A binder for this site on PraB, the Pseudomonas protein activator of alkane oxidation, must cover nonpolar side chains interspersed with polar groups and loop backbone. Burying the former releases water favorably, while burying the latter is costly unless their hydrogen bonds are replaced. All structures and binding effects described here are computed, and none is measured.

Target sequence: MNPYGTALKILALLGLGIWSLASSAFTPWGPFTATGPLTVKYNPALPAATCTLTVHGLANGGVAQLHAATIGGANPICSTVAAQGLPWGWQPTSATAVNFSGMSIRIGTVTCGTGATVLATSWSNAGNSLSASSQPLGGCTLQSLTLTTSPALTLP

Starting sequence of the 79-residue minibinder: DSLNAIKARIATLNLNLSNAKWQAADAEKKRLQKLSGGGDMFAEEVAELEKIQEYYKKKIKKYARLAKKYDSLAKAEAQ

The two are predicted to dock like this:
Amino acid sequence: MNPYGTALKILALLGLGIWSLASSAFTPWGPFTATGPLTVKYNPALPAATCTLTVHGLANGGVAQLHAATIGGANPICSTVAAQGLPWGWQPTSATAVNFSGMSIRIGTVTCGTGATVLATSWSNAGNSLSASSQPLGGCTLQSLTLTTSPALTLP
Amino acid sequence: DSLNAIKARIATLNLNLSNAKWQAADAEKKRLQKLSGGGDMFAEEVAELEKIQEYYKKKIKKYARLAKKYDSLAKAEAQ
């Protein structure tokens, strides 16, 4: 029996986990707006729709909660798209990575995403932006998303 | 309730088709504008495409309203 071997493995896992859990936290705290292009393929037989997503959120405790969202843009379908399942969340996992949780939109009778959806996104301090590329969004495909915040948020 | 659910799906199909037509016109318009370097070489063709876009914009708004209406009615019947 080697209690030191077991404790050492646990400490190594905790040490790696602590470094991962010491990932960046959004600053400054407070309200913000983020806006930018959203492209979703909601029917595999049809072209993707590109819209402008605007979200309103609160950065608090290192994460962000998005409590309002609107979809618009030059394509007239965009103003018919409804955001669902608010609030959505942004949880940093590193200085350049953010989990975007709970995003859901509805187009006609089609729903893209659920409360269990987590989008893998990249964060750029230089661009003050969150971005995502081709990945599932429920029964749809998120082709691209880029949101720029105002005021600027930073992941140290 | 089945009838209203079917009507909602038909309206959503027409919404999707109208959007595809709008997007096709938009893509051709942007292609012609790029070829002209921002000039008016294709002004008549661009104007025709803009008329097509206006037609399908109205269709998109109509079918989005109908899809919402029939979806709400179908849900009310399920109560």

On the binder's first helix, T12 hydrogen-bonds to target T109, N16 to Y42, N19 to Y42 and N75, and Q23 to the A48 backbone. Binder L15 rests on target I77, and W22 covers A74, N75 and P76. From the second helix, K57, I60 and A64 meet the target helix bearing P76, I77 and T80. Each round edits the current lead, initially this design.

For the W22Y/Q23L variant, predicted affinity falls sharply. The edits shrink the ring lying over target A74 to P76 and remove the amide that bonds to A48. No reliable bound arrangement emerges, and the two effects cannot be separated.

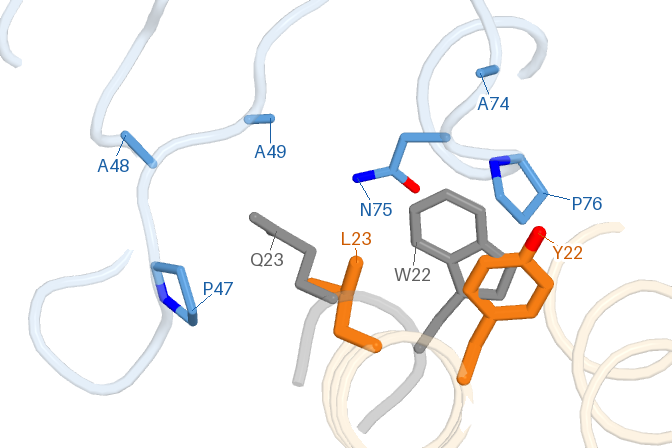
W22Y/Q23L beside target P47 to A49 and A74 to P76, with old side chains gray, new ones orange and target residues blue. Throughout, dashed lines are the polar contacts of just the one model drawn; the text goes by what most predictions agree on, which may be fewer bonds.

The likely effect of L35D is that binding gets neither stronger nor weaker. Neither residue at this first-helix position keeps in contact with the target, and the edit is set aside.

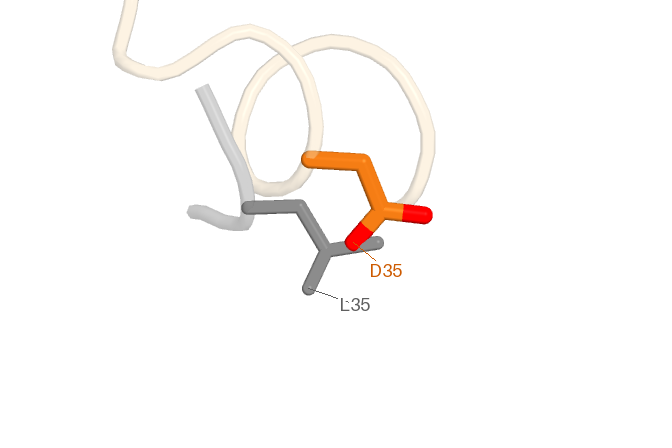
L35D, with no target residue near enough to draw.

Put simply, W22N is predicted to make the binder stick far less tightly. Asparagine cannot reproduce the broad face that tryptophan lays over target A74, N75 and P76, and the variant has no dependable placement, suggesting that the indole anchors the helix.

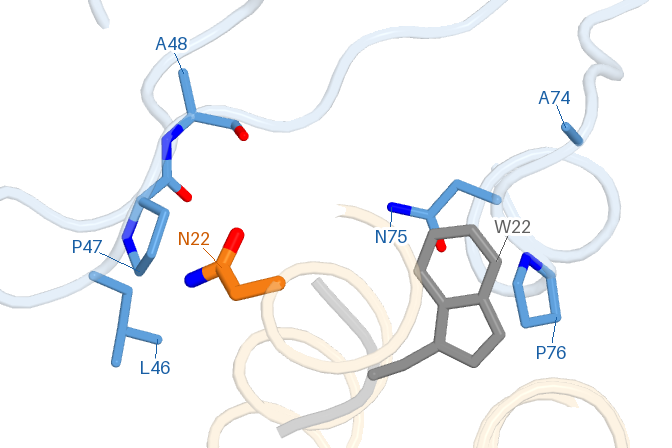
W22N laid onto the earlier pose, near target A74, N75 and P76.

Relative to the current lead, K61F seems to favor complex formation in the model. On the second helix, a lysine without a steady partner gives way to a ring that lies against target P76 and T80. Either the added packing or the removal of lysine could be responsible. The edit is carried forward.

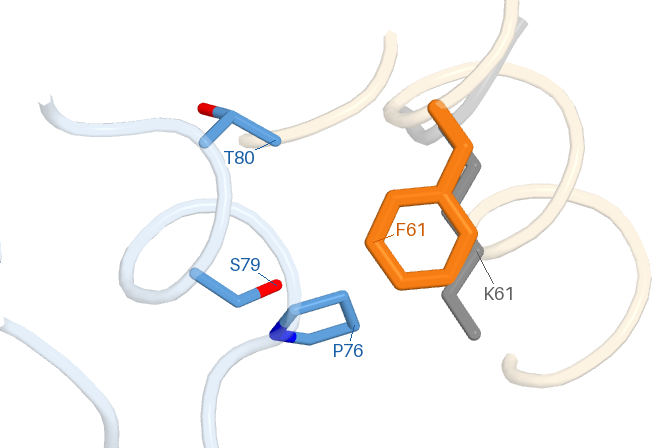
K61F with target P76, S79 and T80.

Variant R9K/N19A shows a loss in computed affinity. Binder K9 grazes target T109, where arginine had no lasting contact. A19 still meets target I77 but cannot bond to N75, and binder N16 loses its bond to Y42, although T12 gains contact with G108. The lost hydrogen bonds may explain the decline, but neither edit is isolated.

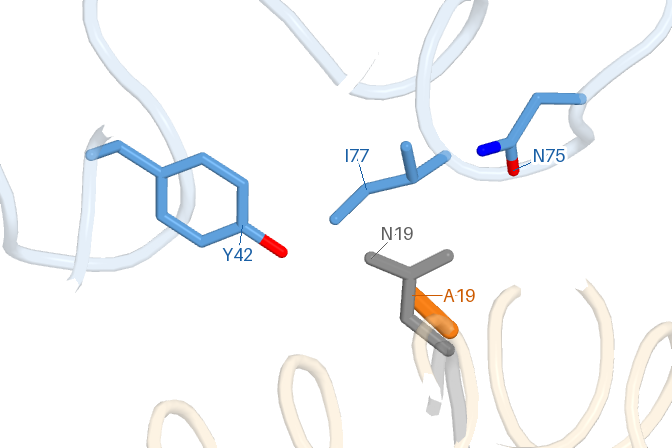
N19A with target Y42, N75 and I77.

With A8Y, predicted affinity falls below that of the current lead. The first-helix tyrosine presses on target T109, which alanine only brushed, and some packing is gained elsewhere. However, binder T12 loses its hydrogen bond to the T109 backbone, and N16 its bond to Y42. The extra bulk plausibly disturbs these directional interactions.

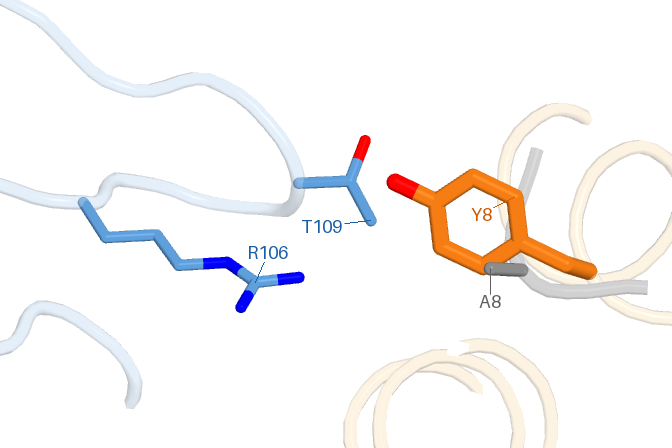
A8Y with target R106 and T109.

The expected effect of N16F/N19A is much stronger binding. Where binder N16 bonded to target Y42 and touched L46, phenylalanine nestles among Y42, N43, L46, I107 and V110. A19 stays on target I77 and gives up the bond to N75, which binder Q23 now engages, while T12 gains contact with G108. A ring filling this largely hydrophobic patch is a reasonable explanation, though N16F is not tested alone. Both edits enter the current lead.

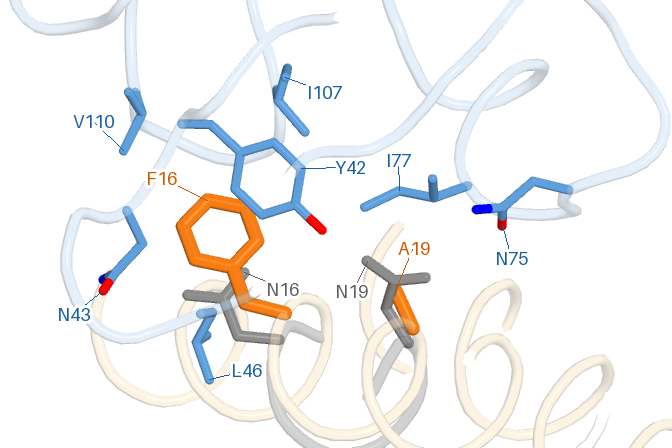
N16F/N19A among target Y42, L46, N75, I77, I107 and V110.

In short, Q23R/A67E loosens the binder's modelled grip. On the second helix, E67 forms a salt bridge with target R106 and contacts G108 and T109, where alanine merely skimmed G108. R23, however, trades glutamine's bonds to target A48 and N75 for contact with P47. Binder I60 also leaves target I77, and D71 leaves T109. The new charge pair apparently cannot repay these losses.

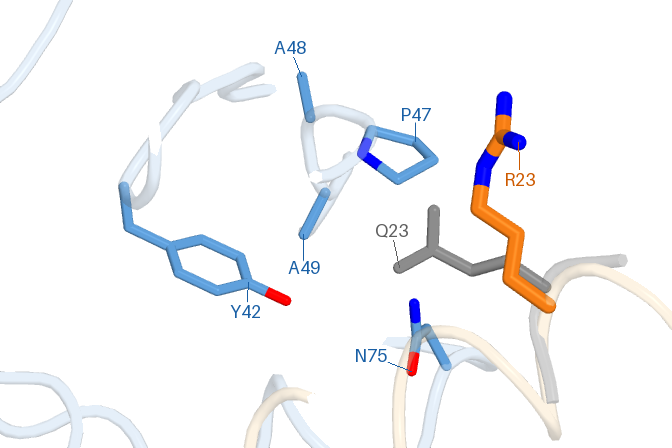
Q23R with target P47, A48 and N75.

Compared with the current lead, T12S/D71E appears to leave predicted complex formation unaffected. Serine retains a hydroxyl that bonds to target T109, and glutamate, on the second helix, retains the salt bridge to R106. Binder position 71 slips off target T109 and F16 off N43, at no evident cost. Neither edit is kept.

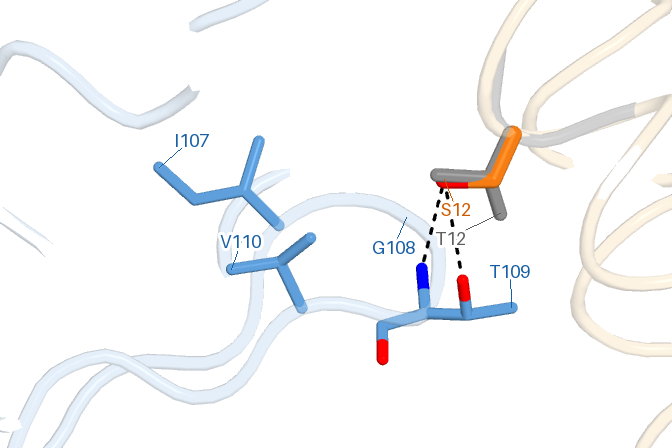
T12S beside target I107 to V110.

Variant D71K registers essentially no change in computed affinity. A salt bridge to target R106 becomes a meeting of like charges, and contact with T109 disappears. The contacts do not explain this indifference, though water may screen the charges.

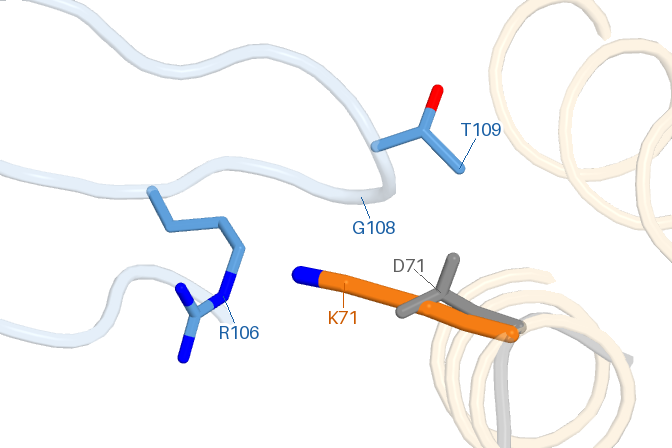
D71K with target R106, G108 and T109.

For A19W/Q23Y, modelled affinity drops steeply. Binder W19 reaches beyond target I77 to the loop from L46 to A49 and bonds to N75. Yet Y23 rests on target P47 without glutamine's hydrogen bonds, and binder W22 loses A74. Two large rings a helical turn apart may crowd this region despite the added contact.

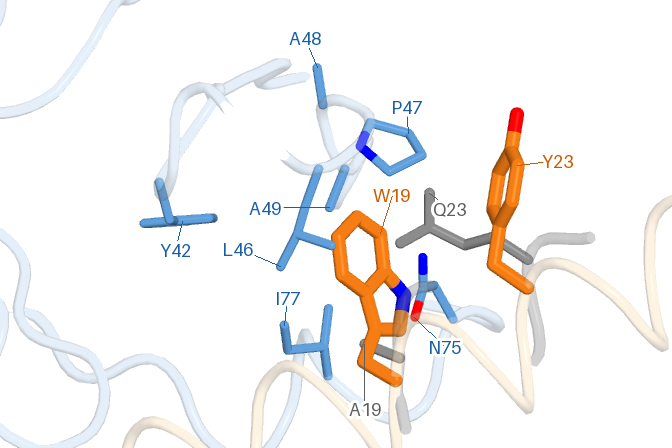
A19W/Q23Y with target L46 to A49, N75 and I77.

The predicted effect of F61N is binding of about the same strength. Asparagine loses the ring's packing on target P76 and scarcely reaches T80. This suggests that the earlier gain at binder position 61 owes more to removing lysine than to adding a ring.

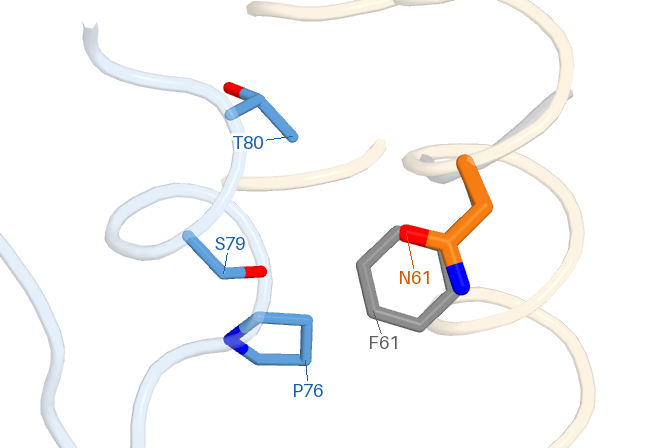
F61N with target P76, S79 and T80.

Simply stated, F61L is expected to leave the binder sticking much as before. Leucine only brushes target P76, S79 and T80, so close packing here again looks dispensable.

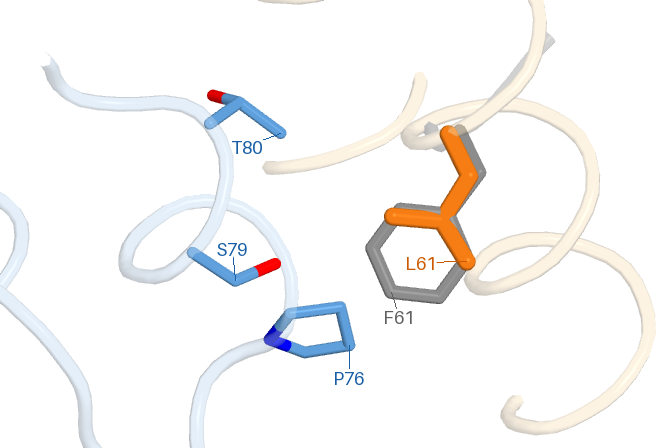
F61L with target P76, S79 and T80.

Against the current lead, T12S alone seems to leave modelled complex formation unchanged. Serine preserves the hydrogen bonds to target T109, including its backbone, while binder F16 loses touch with N43 and D71 with T109. Threonine's methyl group appears unnecessary, but the lead keeps T12.

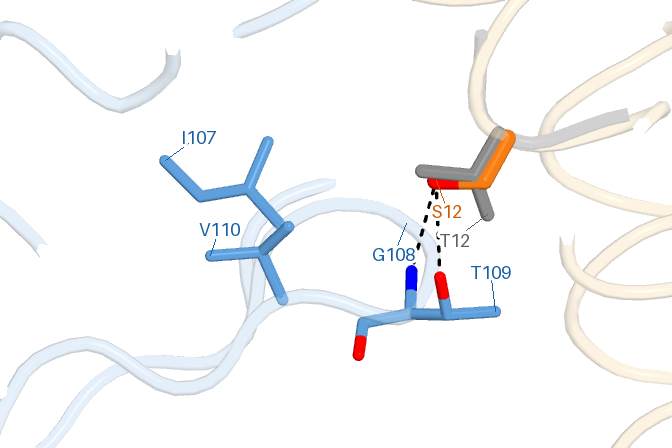
T12S with target I107, G108, T109 and V110.

Variant L15K shows a large loss in predicted affinity. Leucine lay against target I77, whereas the lysine variant finds no convincing bound position. The probable cause is the cost of stripping water from a charge to place it on a nonpolar surface.

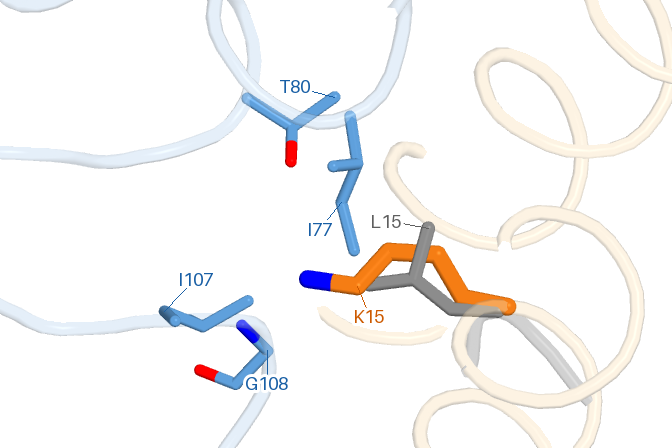
L15K laid onto the earlier pose, near target I77, T80, I107 and G108.

For the F61Y variant, computed affinity stays level. Tyrosine covers target P76 and T80 as phenylalanine does, and its hydroxyl gains no bond to the target, so F61 remains.

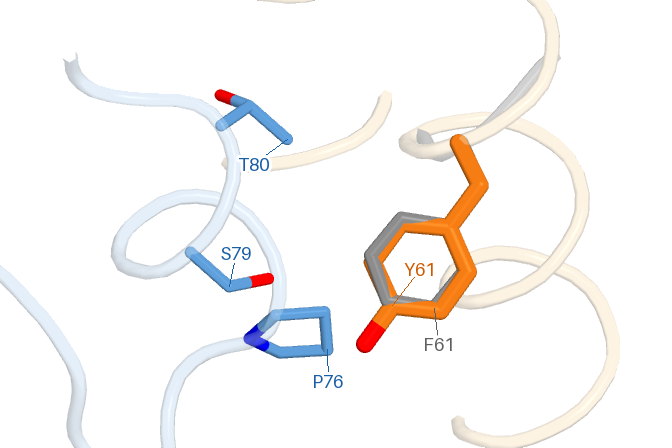
F61Y with target P76, S79 and T80.

The best design overall carries N16F/N19A/K61F. It has a confidently modelled interface and is predicted to bind far better than the start.

Final sequence: DSLNAIKARIATLNLFLSAAKWQAADAEKKRLQKLSGGGDMFAEEVAELEKIQEYYKKKIFKYARLAKKYDSLAKAEAQ

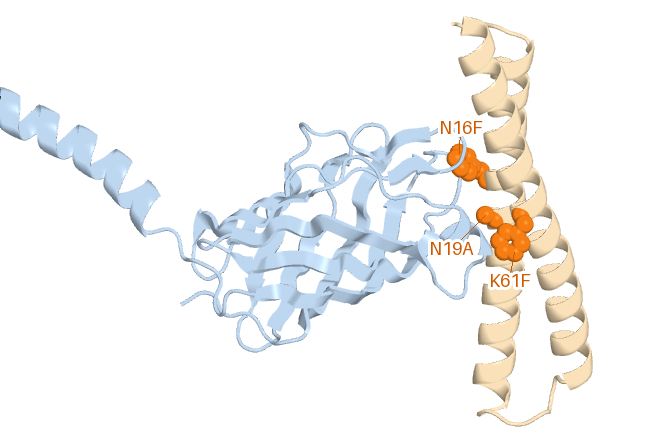
The final complex, with the target pale blue, the binder pale orange and the side chains changed from the start as orange spheres.

The predictions favor a binder whose first helix presents a nonpolar core: leucine at 15 against target I77, tryptophan at 22 over A74 to P76, and phenylalanine at 16 among Y42, L46, I107 and V110, paired with a small alanine at 19. Hydrogen bonds flank this core, from threonine or serine at 12 to target T109 and from glutamine at 23 to A48 and N75.

On the second helix, binder K57, I60 and A64 contact the target helix but remain untested. Position 61 accepts phenylalanine, tyrosine, leucine or asparagine, with lysine less favored, and position 71 tolerates either charge. The predictions argue against lysine at 15, a small polar residue at 22, tyrosine at 8, and large rings at 19 and 23 together. Every variant replacing Q23 also fares worse, though always alongside another edit, so added contact that sacrifices hydrogen bonds to the target's backbone looks like a poor trade.